Scientist: A tyrosine sits among the loops of this target, a leucine-rich repeat domain-containing protein from Planctomycetota, and our starting nanobody gathers several side chains around its ring.

The target sequence is MAGRKTRELMVTGFVLAAIGLPGCGGPEPDAEAKKVAQWVLKAGGTLTVSGAQRRIQSPADLPSGEFAILTIDLSQRPVRDKDLTNLIGLKNLQRLGLYQTEITDKGLKYLSGLQSLTELELSYTSITDKGLAELVKLKNLQKVYLTGTAVTDEGIKKLKEALPSVTVIRL

The starting nanobody is QVQLVESGGGLVQAEGSLRLSCLVSGDIFSRGQLGWYRQAPGKQREFVARINPLAETLYADSVRGRFTISKDNSKKTLYLQMGSLQPEDTAVYYCRLIYRGEYWGQGTQVTVSS

A model of the two together, with the target as the first chain:
């Protein structure tokens, strides 16, 4: 049960205080958040956003103001590689679910900018060891699910060497 | 050790039906993700349908509603029931098994005439 890596800290150290760290507050909104959220919901997916306590399952549930997108679940939806271009520019995405989608190695290149991503679900997709090379760019990645993919023990070993803190789940 | 052998292809008229089979040797059939892909002349190989060990299925938009993927674990055989066939379905159809790597069959030709 990972995924709580955005814990807001009150100012706790002189170094942090010396650089004027912010107090408590939510993540900075994503510039295209409403457009992305509408695409996710139209595809049949769900998401979580700043300022809402419940998972968003329809457009009517979206906050009226600006928000950050925190998690996206597109599991079992007909999502293809090029559809992932919709995710480019999200600054706050922590978890992305692509379980049982059409995503391949080519689509993983569009995820390289998701620098807040800590958890990625790719089980029962068609990714291979080649796609794992794209994941090394996700420096904050902590957990990746690869059950039922074409990745091998050697590919997983290389991924862990590049990202020593990552946990790989492959049942 | 693991080999995939497709059969059931052939020539069929538009709006017709075919059933493809893929016999898998080896003991990983029930644990693998199984799928069908196709390649038309001059085009890249494309996804058609997949079925995972939990029997959850996924279809490409171009075949949804017309094709049905299924499997029989006791016979170690994957199936593709193709209905309402159109000339654009003409391709070599390949069976794929994914389990800690991937395995491909040699393909079977499906030709749909108008």
């Amino acid at each position: 049960m990972a995924g709580r890596k955005t814990r807001e800290l009150m100012v706790t150290g002189f170094v942090l205080a010396a650089i004027g760290l912010p107090g408590c507050g939510g993540p900075e909104p994503d510039a295209e958040a409403k457009k992305v959220a509408q695409w996710v919901l139209k595809a049949g997916g769900t998401l979580t956003v700043s300022g809402a306590q419940r998972r968003i399952q329809s457009p009517a549930d979206l906050p009226s103001g600006e928000f950050a997108i925190l998690t996206i679940d597109l599991s079992q939806r007909p999502v293809r590689d090029k559809d992932l271009t919709n995710l480019i520019g999200l600054k706050n995405l922590q978890r992305l679910g692509l379980y049982q989608t059409e995503i391949t190695d080519k689509g993983l290149k569009y995820l390289s900018g998701l620098q807040s991503l800590t958890e990625l679900e790719l089980s029962y997709t068609s990714i291979t060891d080649k796609g794992l090379a794209e994941l090394v760019k996700l420096k904050n990645l902590q957990k990746v699910y690869l059950t039922g993919t074409a990745v091998t023990d050697e590919g997983i070993k290389k991924l862990k060497e590049a990202l020593p803190s990552v946990t790989v789940i492959r049942l | 050790q693991v080999q995939l052998v497709e059969s059931g292809g052939g020539l069929v008229q538009a709006e017709g039906s075919l059933r493809l089979s893929c016999l898998v040797s080896g003991d990983i059939f029930s644990r693998g993700q199984l799928g069908w892909y196709r390649q038309a002349p001059g085009k890249q190989r494309e996804f058609v349908a997949r079925i995972n060990p939990l029997a959850e299925t996924l279809y490409a938009d171009s075949v949804r509603g017309r094709f049905t993927i299924s499997k029989d674990n006791s016979k170690k055989t994957l199936y593709l029931q193709m209905g309402s066939l159109q000339p654009e379905d003409t391709a070599v159809y390949y069976c794929r098994l994914i389990y800690r790597g991937e395995y491909w069959g040699q393909g079977t030709q499906v030709t749909v005439s108008s």

Numbering runs sequentially along each chain, without an antibody scheme. How does the nanobody sit?

Colleague: Every structure and binding outcome here is computed, not measured. That tyrosine is the target's Y124, contacted by the binder's Q33 in CDR1 and R50, N52 and P53 in CDR2. The binder's Y37, R50 and R96 hydrogen-bond to target S126, while its F47 and L58 lie against target E102.

Scientist: The first trial mutates N to D at position 52. Is predicted binding worse or better?

Colleague: Far worse. The binder's N52 rests against target Y124, whereas the aspartate variant has no reliable pose. The shapes are similar, so I suspect this spot tolerates a neutral amide better than a negative charge.

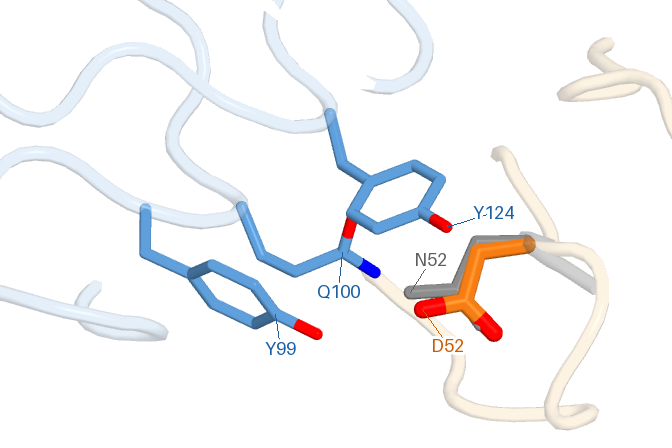
N to D at position 52, overlaid on the earlier pose near target Y99, Q100 and Y124, with the old side chain grey, the new orange and the target blue. Each close-up shows one of several predicted models, with close polar atoms joined by dashes; a bond that most other predictions lack is treated as absent in the text.

Scientist: Characterise the effect of Y to G at position 59.

Colleague: Unfavourable: predicted binding suffers. Either residue only grazes target E102, but the binder's Q33 loses its hydrogen bond to the target's T125 backbone. Glycine may loosen the end of CDR2, an indirect effect.

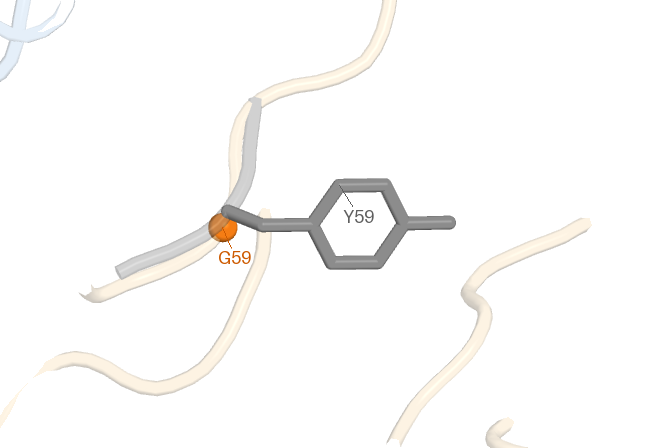
Y to G at position 59, with no target residue near enough to draw.

Scientist: With L to Y at position 54 and R to H at position 100, does the variant bind less or more avidly than the running best?

Colleague: Much less avidly, by prediction. The binder's L54 skims target Y99, and its R100 in CDR3 lies against target R170, positive beside positive. Easing that repulsion sounds helpful, yet the variant finds no dependable pose. Neither mutation can be blamed individually.

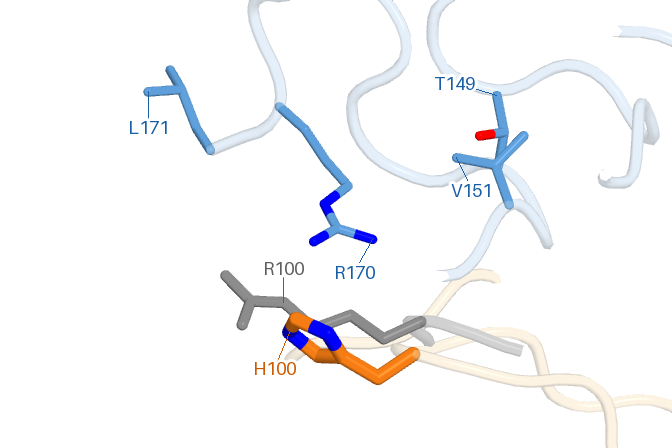
R to H at position 100, overlaid on the earlier pose near target T149, V151, R170 and L171.

Scientist: Is binding worse or better with Q to N at position 33?

Colleague: Better in the prediction, making this the running best. The shorter amide still leans on target Y124 and hydrogen-bonds to the G148 backbone, though it gives up the bond to T125. The contacts don't explain the gain.

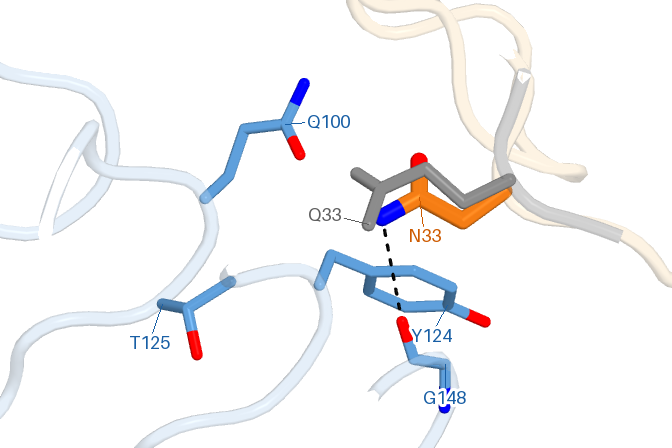
Q to N at position 33, with target Q100, Y124, T125 and G148.

Scientist: What is the effect of R to Y at position 50?

Colleague: Strongly unfavourable: computed binding suffers badly. The binder's R50 hydrogen-bonds to the backbone of target T101 and Y124, and with tyrosine no convincing pose emerges. A rigid ring probably cannot deliver hydrogen-bond donors to those carbonyls as a long, flexible chain can.

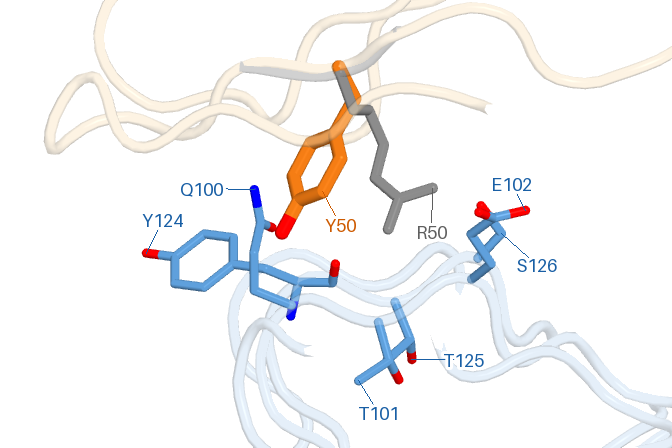
R to Y at position 50, overlaid on the earlier pose near target Q100, T101, E102, Y124, T125 and S126.

Scientist: Take N to Q at position 33 with E to N at position 56. Less or more avid?

Colleague: Predicted to be far less avid, with no trustworthy pose. In the running best, binder N33 contacts target Y124 and G148. Binder E56 lies against target Q76 and Y99, hydrogen-bonds to Y99, and bonds to Q100 through its own backbone. The starting design docks with Q33, so suspicion falls on the short N56, but it isn't tested alone.

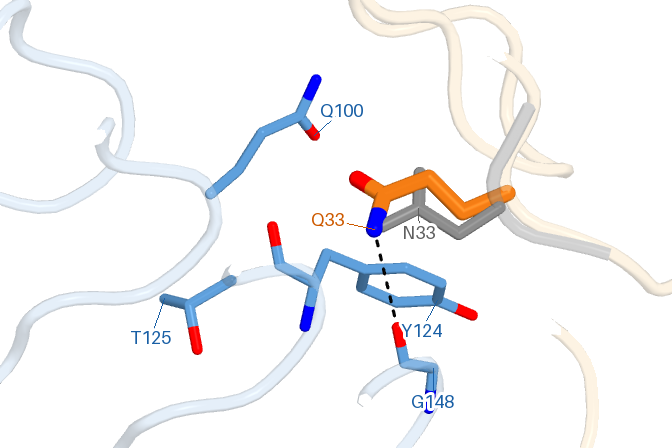
N to Q at position 33, with target Q100, Y124, T125 and G148.

Scientist: Is binding worse or better with R to I at position 50?

Colleague: The prediction is far worse, and the pose is uncertain. Isoleucine's side chain cannot replace the arginine's hydrogen bonds to target T101 and Y124. Presumably it leaves those backbone groups without a partner.

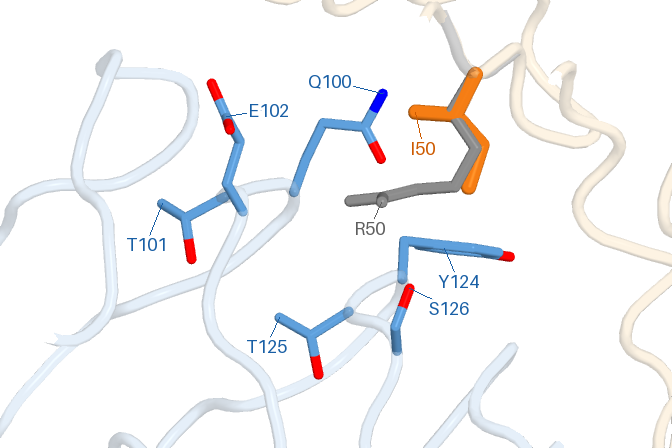
R to I at position 50, overlaid on the earlier pose near target Q100, T101, E102, Y124, T125 and S126.

Scientist: Characterise R to K at position 50.

Colleague: Favourable: predicted binding improves, and K50 is carried forward. Lysine keeps the bonds to the target's T101 and Y124 backbone and also rests against Q100. Binder L58 leaves target E102 and picks up R77 and P78. The compact amine may fit between these loops better than arginine's broad guanidinium group.

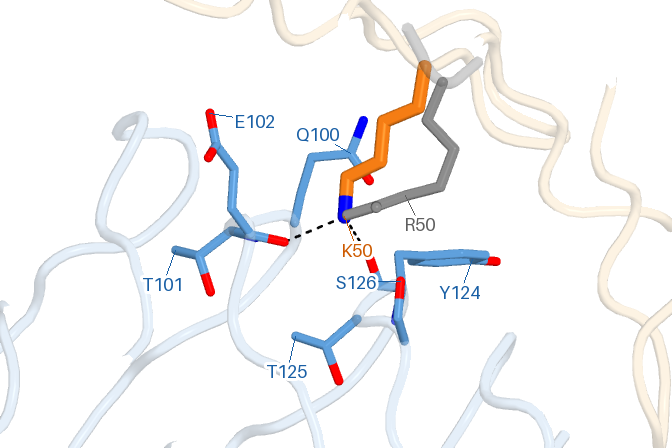
R to K at position 50, with target Q100, T101, E102, Y124, T125 and S126.

Scientist: Does Y to N at position 59, with G to F at position 101, bind less or more avidly than the running best?

Colleague: Less avidly, as modelled. Binder position 59 just brushes target P78 before and after. In CDR3, G101 grazes target A150 and V151, while F101 grazes T152. Such faint contacts don't explain the loss or separate the mutations.

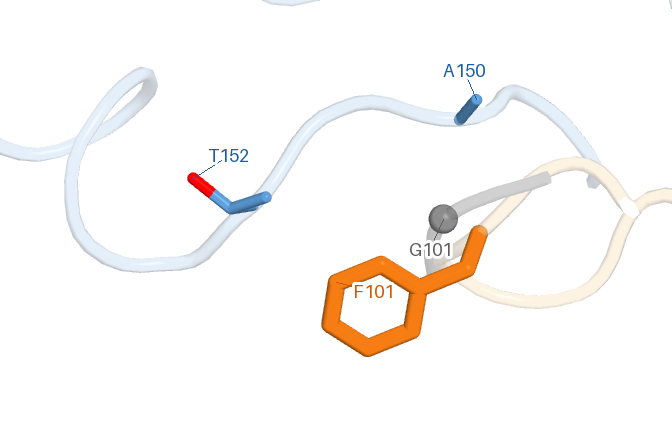
G to F at position 101, with target A150 and T152.

Scientist: Worse or better with E to D at position 102 of the binder?

Colleague: Predicted better, so D102 joins the running best. This CDR3 residue keeps its charge and hardly reaches target A150 in either form. The contacts offer no reason for the improvement.

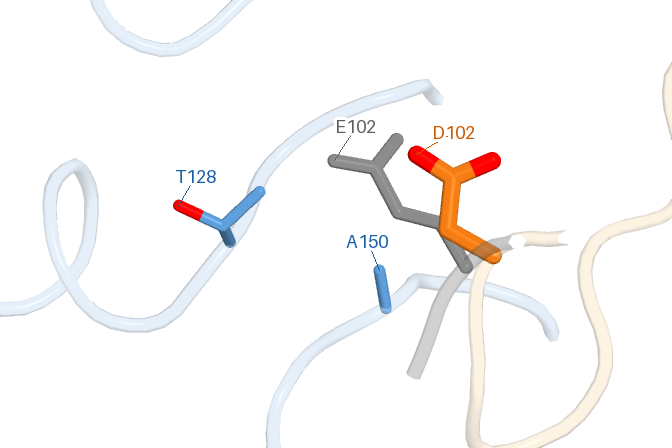
E to D at binder position 102, with target T128 and A150.

Scientist: How would you characterise R to L at position 96?

Colleague: Very unfavourable for predicted binding. The binder's R96 reaches from the base of CDR3 to hydrogen-bond with target S126, and the leucine variant has no settled pose. Leucine is shorter and nonpolar, which suggests that this position needs reach and a polar tip.

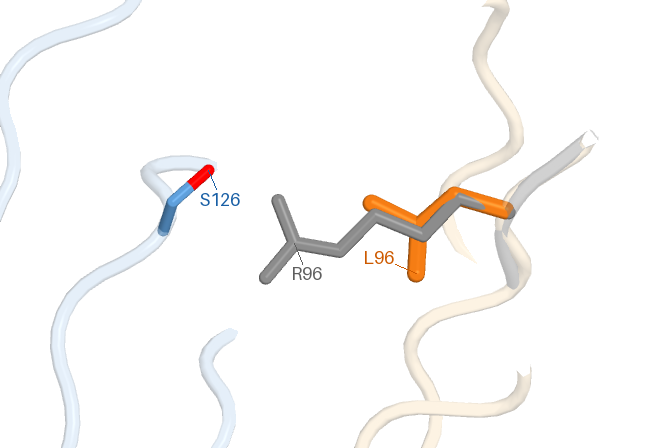
R to L at position 96, overlaid on the earlier pose near target S126.

Scientist: Now N to Q at position 33 with D to V at position 102. Less or more avid?

Colleague: More avid by prediction, and both mutations are carried forward. Binder N33 is by now bonded to the target's Y124 backbone. Q33 bonds to the T125 and G148 backbone instead, still leaning on Y124. Binder V102 remains marginal to target A150. Elsewhere, binder N52 gains a hydrogen bond to target Q100, and R96 a salt bridge with target E102.

Removing a nearby acid might free R96 for that bridge, but neither mutation is isolated. Since asparagine does better earlier, the preference at position 33 may depend on its surroundings.

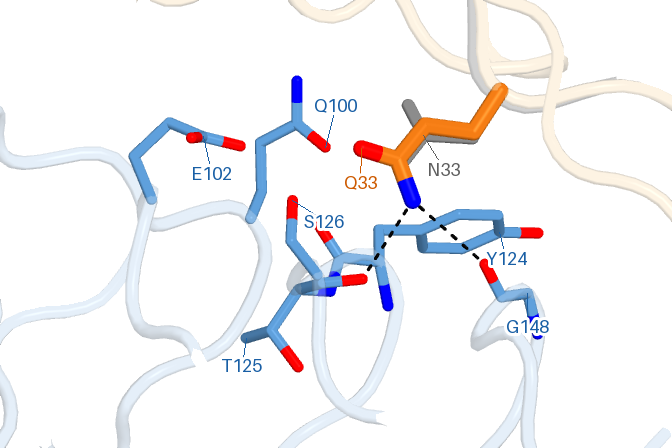
N to Q at position 33, with target Q100, E102, Y124, T125, S126 and G148.

Scientist: Is binding worse or better with Q to L at position 33?

Colleague: Worse, according to the prediction. Leucine still covers target Y124 but cannot hydrogen-bond to T125 and G148. Binder Y37 also loses its hold on target E102, and K50 stops packing there. New contacts from binder L58 to target Q100 and binder I98 to target S126 apparently don't compensate. An amide seems to suit this exposed backbone.

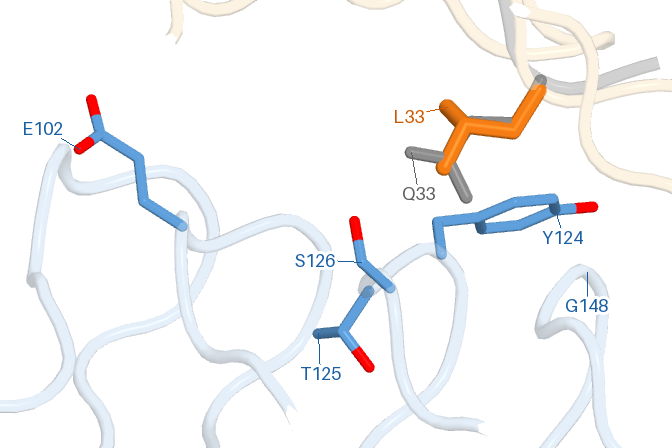
Q to L at position 33, with target E102, Y124, T125, S126 and G148.

Scientist: Characterise the effect of E to H at position 56.

Colleague: Neutral: predicted binding is about the same, so E56 stays. Histidine reproduces the packing against target Q76 and Y99 and the hydrogen bonds to Y99 and Q100, while binder N52 adds a bond to Y99. Negative charge looks dispensable here. Reach and hydrogen bonding may matter more, which would fit the suspicion about asparagine.

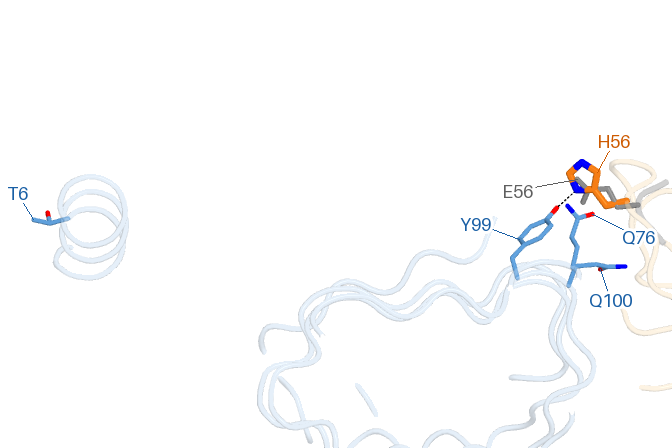
E to H at position 56, with target T6, Q76, Y99 and Q100.

Scientist: With L to G at position 58, is the variant less or more avid than the running best?

Colleague: Far less avid, as computed. The binder's L58 spans target Q76, R77, P78, T101 and E102, whereas glycine scarcely reaches Q100. Binder Y37 and K50 lose their packing against target E102 too, along with Y37's hydrogen bond. The leucine probably both fills space and steadies its neighbours.

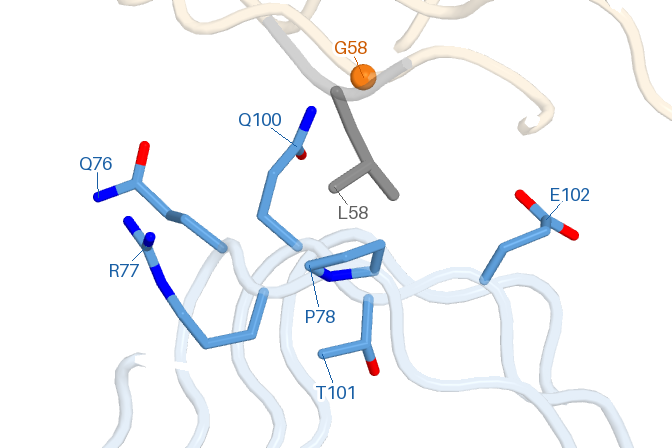
L to G at position 58, with target Q76, R77, P78, Q100, T101 and E102.

Scientist: Worse or better with K to R at position 50?

Colleague: Far worse in the prediction. Binder K50 now forms a salt bridge with target E102 and lies against it and Q100. Arginine retains only the backbone bonds to T101 and Y124, and binder Y37 and R96 also lose their grip on target E102. Positive charge alone is evidently insufficient, and the bulkier tip may disturb this network.

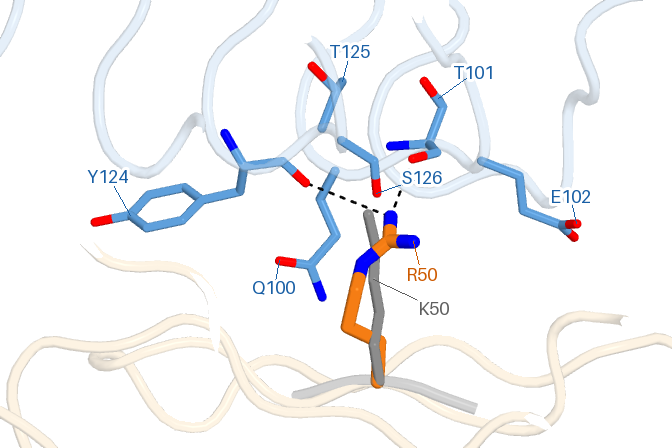
K to R at position 50, with target Q100, T101, E102, Y124, T125 and S126.

Scientist: And the effect of K to T at position 50?

Colleague: Unfavourable: modelled binding suffers. Threonine merely brushes target Q100, losing the salt bridge and backbone bonds, presumably because it is short and uncharged. Binder Y37 releases target E102, Q33 trades its T125 backbone bond for one to Y124, and L58 picks up Q100. Why the penalty is milder than arginine's isn't clear from these contacts.

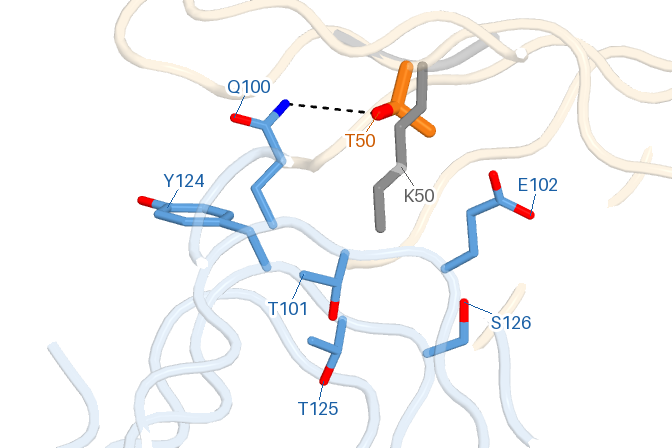
K to T at position 50, with target Q100, T101, E102, Y124, T125 and S126.

Scientist: Does I to Y at position 98 bind less or more avidly?

Colleague: Much less avidly, the prediction says. The binder's I98 in CDR3 nestles against target T149 and A150, and the tyrosine variant cannot be placed with confidence. That patch probably suits a compact hydrophobic side chain and lacks room for a long ring.

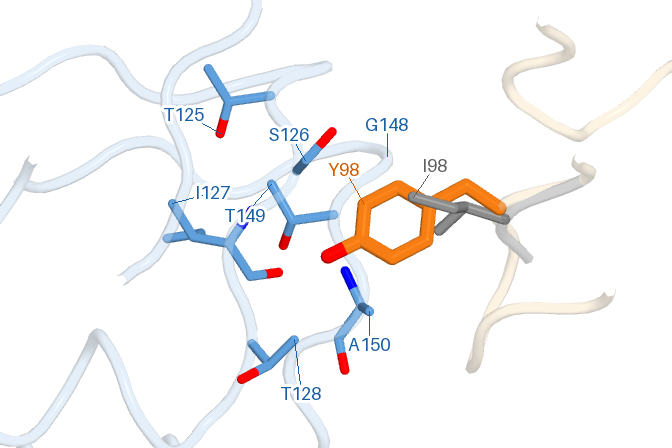
I to Y at position 98, overlaid on the earlier pose near target T125, S126, I127, T128, G148, T149 and A150.

Scientist: Which design is best overall?

Colleague: The one from the twelfth trial, with a confidently modelled interface and far better predicted binding than the start. Its net mutations are R to K at position 50 and E to V at position 102.

Its sequence is QVQLVESGGGLVQAEGSLRLSCLVSGDIFSRGQLGWYRQAPGKQREFVAKINPLAETLYADSVRGRFTISKDNSKKTLYLQMGSLQPEDTAVYYCRLIYRGVYWGQGTQVTVSS

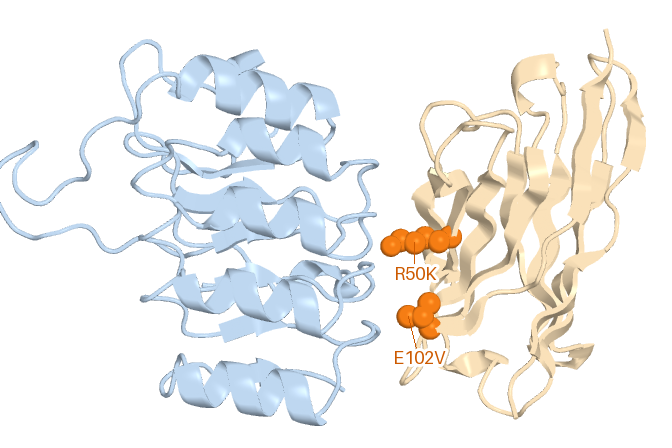
The whole final complex, with the target pale blue, the binder pale orange and side chains differing from the start as orange spheres.

Scientist: So what does this target want from a binder?

Colleague: The predictions favour a network around target E102: salt bridges from the binder's K50 and R96, a hydrogen bond from framework Y37, and packing from F47 and L58. Lysine at 50 also reaches the target's T101 and Y124 backbone, and arginine at 96 reaches S126. Around target Y124, they favour neutral amides at binder positions 33 and 52, alongside P53. Position 56 takes glutamate or histidine against target Y99, and position 98 suits isoleucine against T149 and A150. Binder position 102 carries valine in the best design but contributes little direct contact.

The predictions argue against replacing K50, even with arginine, and against leucine at 33 or 96, aspartate at 52, glycine at 58 or 59, and tyrosine at 98.